Biochemist: The target is a fibrinogen C-terminal domain-containing protein from Mytilus.

Target sequence: MRFDLRSLVFENGTLGTQFGHDAMWYCKRLGNSPTCLSSYTAFTVQRRYDGTVDFYRFWDDYKTGFGNIAGEHWLGNDNLHVILRQRSYQVRFDFEDFAGNTSYAVYSTLYVGDESTNYKLNLTGYYGTAGNSMVSTGGISLTGTMFSTRDRDNDLGEKNCAIIKGGAWWYHSCSLANINGLYSEKDSNRAVHWKLWRGKTGLKKTMMMIKPKP

Starting minibinder: NPKVERYIEYIRSRETPQDISNALFSFINYLHKNGLMSDEDYEKYLKMLKDGKLDTEAFIKAIRQ

Structural biologist: All structures and binding effects here are computed, not measured.

Biochemist: Verdict on Y10K in the binder?

Structural biologist: Strongly detrimental to predicted binding. Y10, on helix 1, hydrogen-bonds to the backbone of target S141 and rests against target loop residues T145, L156 and H172. Lysine probably cannot replace that broad, hydroxyl-tipped ring, though the variant has no reliable pose to inspect. The starting design remains the incumbent.

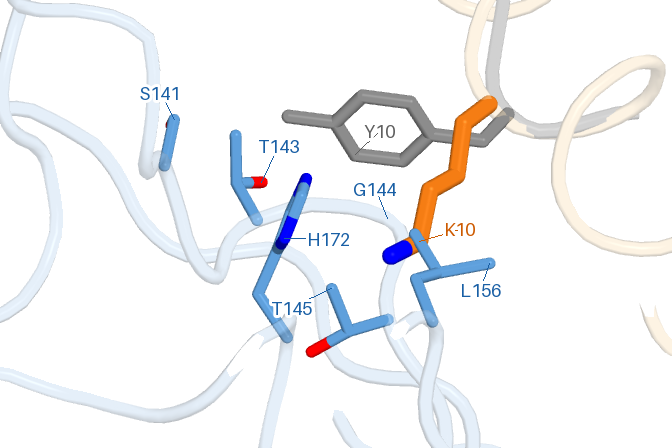
Y10K overlaid on the earlier pose near target S141, T145, L156 and H172, with the old side chain gray, the new one orange and target residues blue. Only one of the repeated predictions is pictured each time, with dashes for its possible hydrogen bonds; the discussion ignores those that don't recur across predictions.

Biochemist: What is the expected affinity change for the Y7K+N34E variant?

Structural biologist: A decrease. Binder Y7 lies against target L156 and hydrogen-bonds to its backbone, while N34, on helix 2, grazes target E158. The variant cannot be placed with confidence. Losing the ring or bringing two negative charges together could each be responsible.

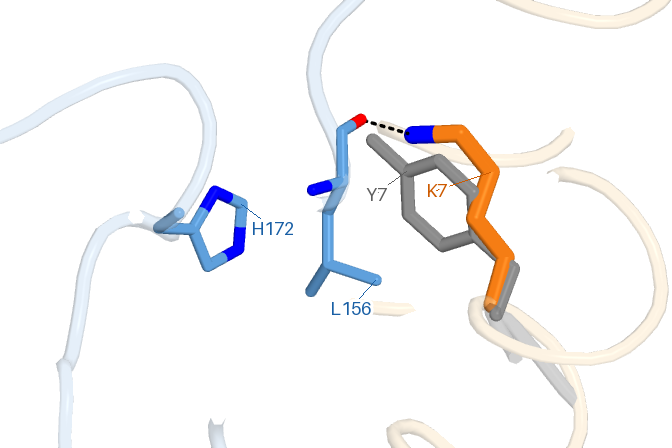
Y7K beside target L156 and H172.

Biochemist: Quick sanity check on S13Q: gain, loss, or wash?

Structural biologist: A predicted wash, so the incumbent stays. S13, on helix 1, has no consistent target contact, and glutamine only brushes target K120 and G144. Binder Y7 gains packing against target H172, and binder N34 against target E158, without evident benefit.

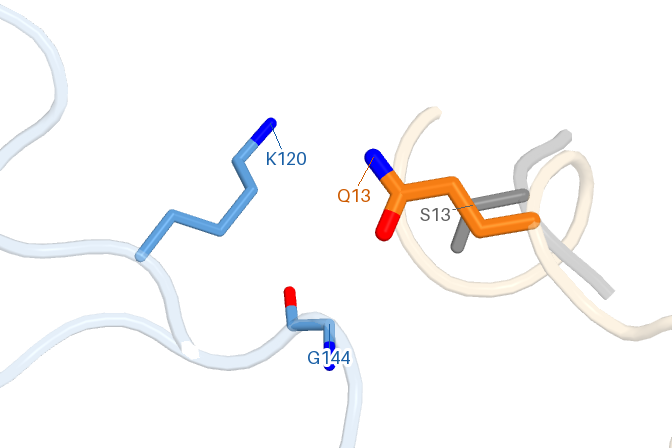
S13Q near target K120 and G144.

Biochemist: Does Y30R leave the binder's affinity intact?

Structural biologist: Yes, predicted affinity is about the same. Y30, on helix 2, skims target L156, G157 and E158. Arginine hydrogen-bonds to the backbone of the first two and packs against the last two, and binder K3 and Y7 gain contacts too. However, binder K33 loses its salt bridge to target E158, perhaps cancelling the gains. The mutation is not kept.

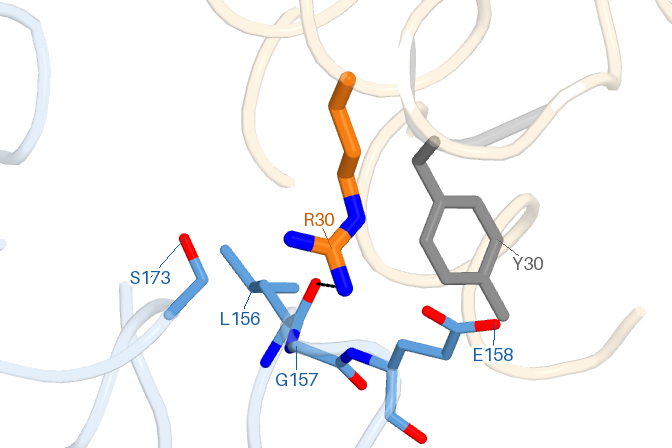
Y30R alongside target L156, G157 and E158.

Biochemist: Verdict on Y30F+N34M?

Structural biologist: Beneficial in the prediction, making this the incumbent. Glancing contacts become real packing, with binder F30 against target L156 and G157, and binder M34 against target E158. These nonpolar side chains may fit the loop's backbone and hydrocarbon portions better, but neither mutation can be credited alone.

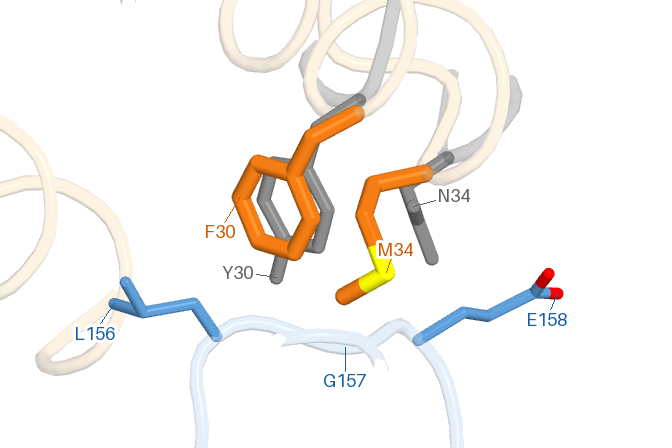
Y30F+N34M with target L156, G157 and E158.

Biochemist: What affinity change is expected for K3H+R6K?

Structural biologist: A large decrease. On helix 1, K3 forms salt bridges with target D153 and D155 and hydrogen-bonds to the G157 backbone. Binder R6 lies along target M146, N154 and L156 and bonds to the D155 backbone. No dependable pose emerges for the variant. Mostly neutral histidine would likely weaken the salt bridges, and lysine lacks arginine's flat guanidinium group, so either could contribute.

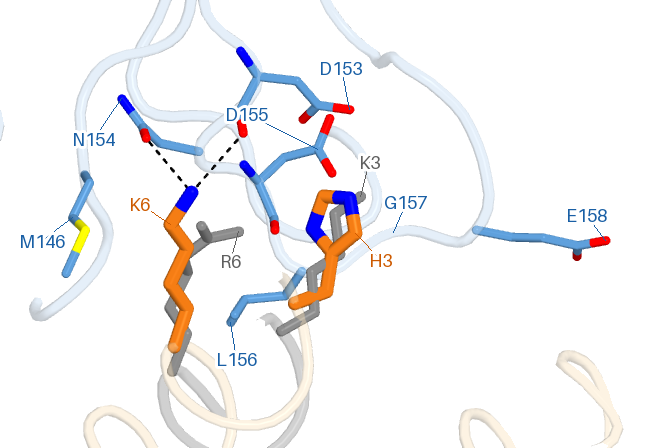
K3H+R6K near target M146, D153, N154, D155, L156 and G157.

Biochemist: Y10H: gain, loss, or wash?

Structural biologist: A large predicted loss. Histidine still packs against target L156 but gives up T145, H172 and the S141 backbone bond, presumably because its smaller ring cannot span them. Binder E9 also loses its salt bridge to target K120. A new bond from binder S26 to the target's G139 backbone does not compensate.

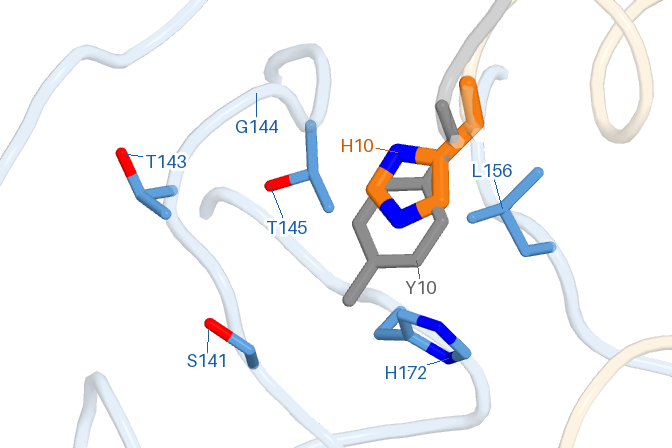
Y10H among target S141, T145, L156 and H172.

Biochemist: Does S26Q leave affinity unchanged?

Structural biologist: No, predicted affinity actually increases, and Q26 joins the incumbent. S26, on helix 2, scarcely reaches target H172. Glutamine hydrogen-bonds to both H172 and the target's G139 backbone, probably thanks to its longer reach and its amide. Binder N22 also gains packing against target G138 and a bond to the G139 backbone, while binder R14 loses packing against target T143.

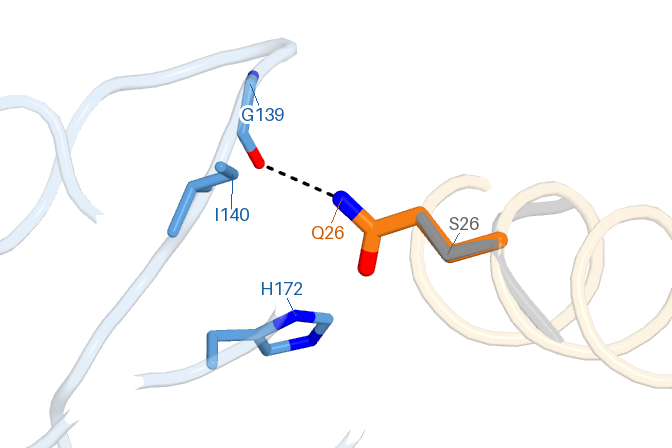
S26Q near target G139, I140 and H172.

Biochemist: Verdict on Y10A+F30D?

Structural biologist: Highly detrimental, as modelled, with no trustworthy pose. Alanine removes the ring that reaches target S141, T145, L156 and H172. Aspartate replaces the ring lying on target L156 and G157 with a negative charge near an acidic stretch. Both are plausible liabilities, but their shares are unknown.

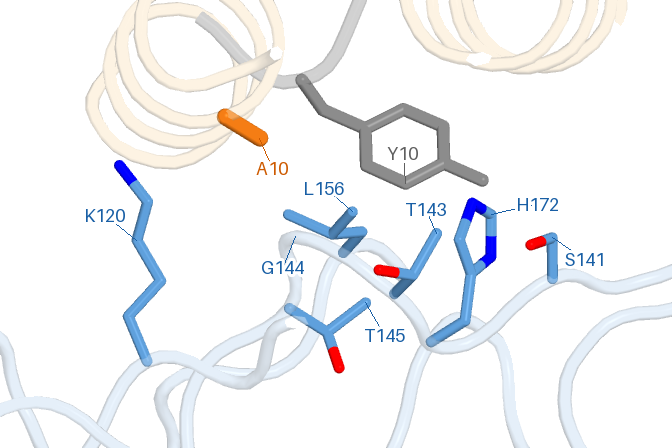
Y10A with target S141, T145, L156 and H172.

Biochemist: What is the expected affinity change for F30M?

Structural biologist: A decrease. Methionine keeps the packing against target G157 but loses L156, although binder Y7 gains a hydrogen bond to target H172. A flexible chain may cover this loop less well than phenylalanine's flat face, and F30 stays.

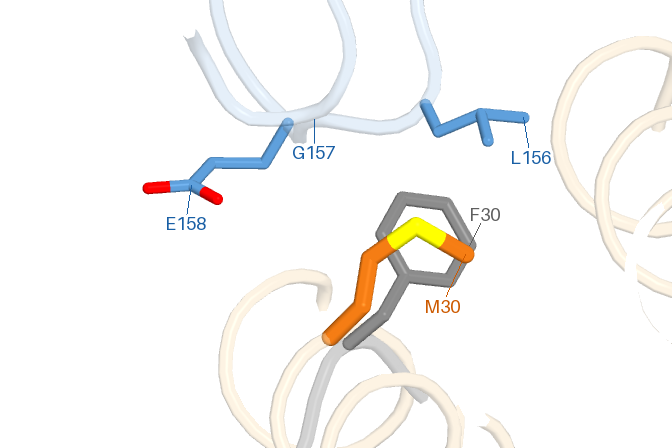
F30M beside target L156, G157 and E158.

Biochemist: Quick check on Y7W+S13Q: gain, loss, or wash?

Structural biologist: A computed gain, and both mutations enter the incumbent. Tryptophan preserves binder Y7's packing against target L156 and H172 and makes an L156 backbone hydrogen bond that tyrosine lacks at this stage. Binder Q13 only grazes target K120 and G144. Meanwhile, binder R6 loses packing against target M146, and binder Q26 its bond to H172. Since S13Q alone is neutral, the larger ring is the likelier cause, though that comparison comes from a different background.

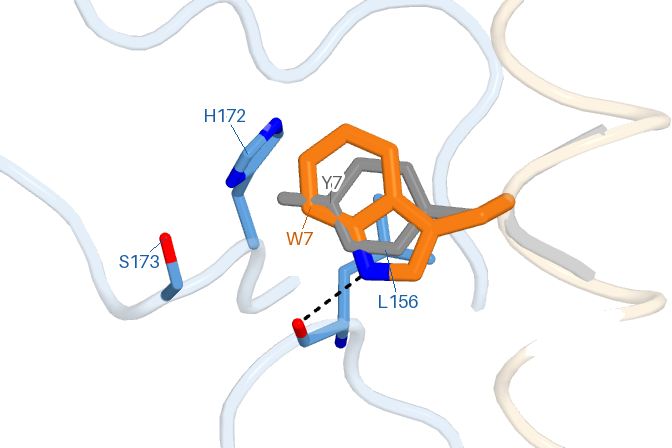
Y7W near target L156, H172 and S173.

Biochemist: Does R6Q+F30N leave affinity intact?

Structural biologist: No, modelled affinity drops. Binder position 6 loses its packing against target N154 and L156 and its D155 backbone bond, and position 30 no longer sits firmly on target G157. Both smaller amides make only faint contact, which probably outweighs the restored bond from binder Q26 to target H172.

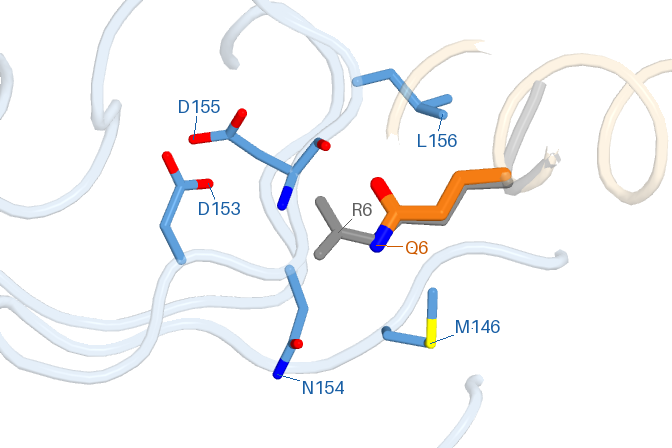
R6Q alongside target M146, N154, D155 and L156.

Biochemist: Verdict on Q13N+Q26N?

Structural biologist: Detrimental, by prediction. Each side chain shortens by one carbon. Binder N13 loses the light contact with target K120 and G144. Binder N26 still bonds to the target's G139 backbone, but binder N22 no longer does. That loss might matter more than binder R6 regaining target M146, but neither mutation is isolated.

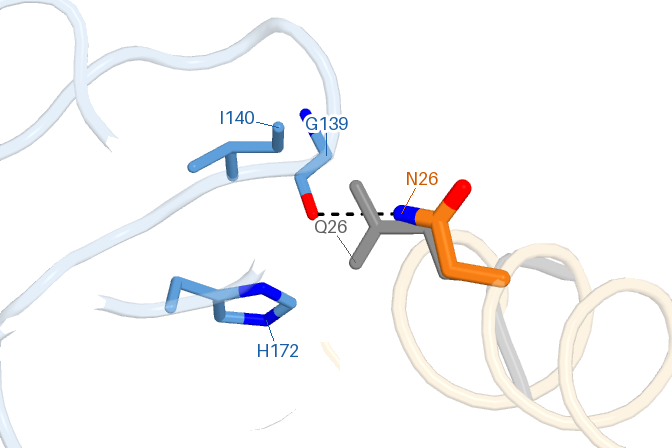
Q26N near target G139, I140 and H172.

Biochemist: What affinity change is expected for K3R+F30L?

Structural biologist: A large decrease. Binder R3 retains lysine's salt bridges and backbone bond, adding a bond to the target's D155 backbone and packing against G157. Binder L30 rests on target E158 instead of G157, and binder M34 loses its E158 packing. Disturbed helix 2 packing may contribute, but the contacts do not explain so steep a fall.

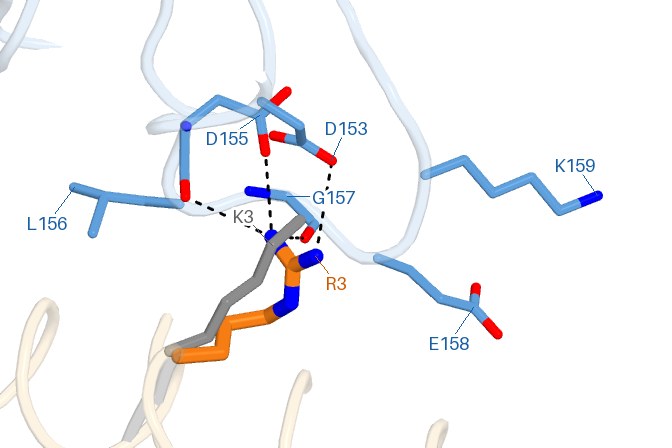
K3R with target D153, D155 and G157.

Biochemist: Y10L: gain, loss, or wash?

Structural biologist: A predicted loss. Leucine packs against target G144, giving up T145, L156, H172 and the S141 backbone bond. Binder R14 picks up a bond to that backbone and binder R6 regains target M146, perhaps softening the damage. Hydrophobicity alone apparently cannot replace tyrosine.

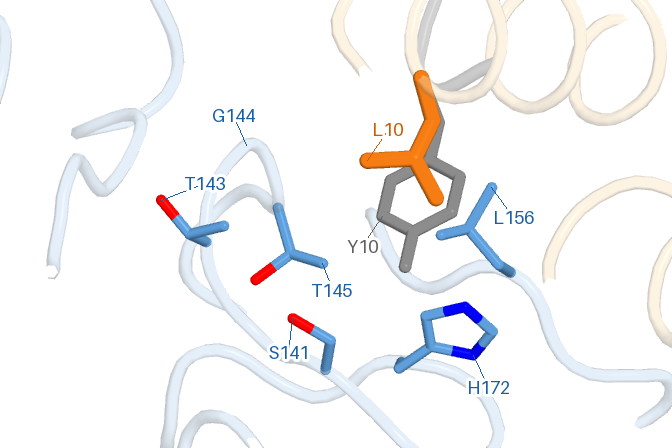
Y10L among target S141, G144, T145, L156 and H172.

Biochemist: Which design comes out best overall?

Structural biologist: The one carrying Y7W+S13Q+S26Q+Y30F+N34M. It is predicted to bind far better than the start, with a confidently modelled interface.

Its sequence: NPKVERWIEYIRQRETPQDISNALFQFINFLHKMGLMSDEDYEKYLKMLKDGKLDTEAFIKAIRQ

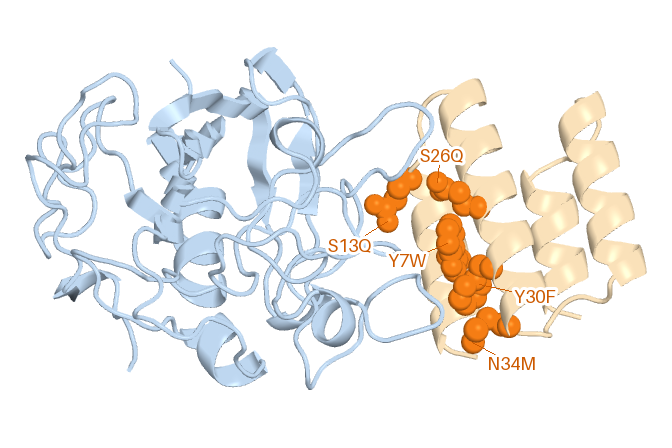
The whole final complex, with the target pale blue, the binder pale orange and side chains that differ from the start as orange spheres.

Biochemist: What does this target want from a binder?

Structural biologist: The predictions favor side chains that lie against its loops and hydrogen-bond to their backbone. On binder helix 1, that means tyrosine at 10 and a large aromatic, probably tryptophan, at 7, both meeting target L156 and H172. Around them, lysine at 3 pairs with target D153 and D155, arginine at 6 follows that loop, and glutamate at 9 pairs with target K120. Binder R14 bonds to the target's T143 backbone.

On helix 2, they favor glutamine at 26, which joins binder N22 at the target's G139 backbone, and phenylalanine at 30 together with methionine at 34, covering target G157 and E158.

They argue most clearly against replacing binder Y10, and also against methionine at 30. Changing binder K3 or R6, putting lysine at 7, shortening Q26 or placing acids at 30 or 34 looks risky, though that evidence comes only from paired mutations. Extra contacts alone do not guarantee better predicted binding.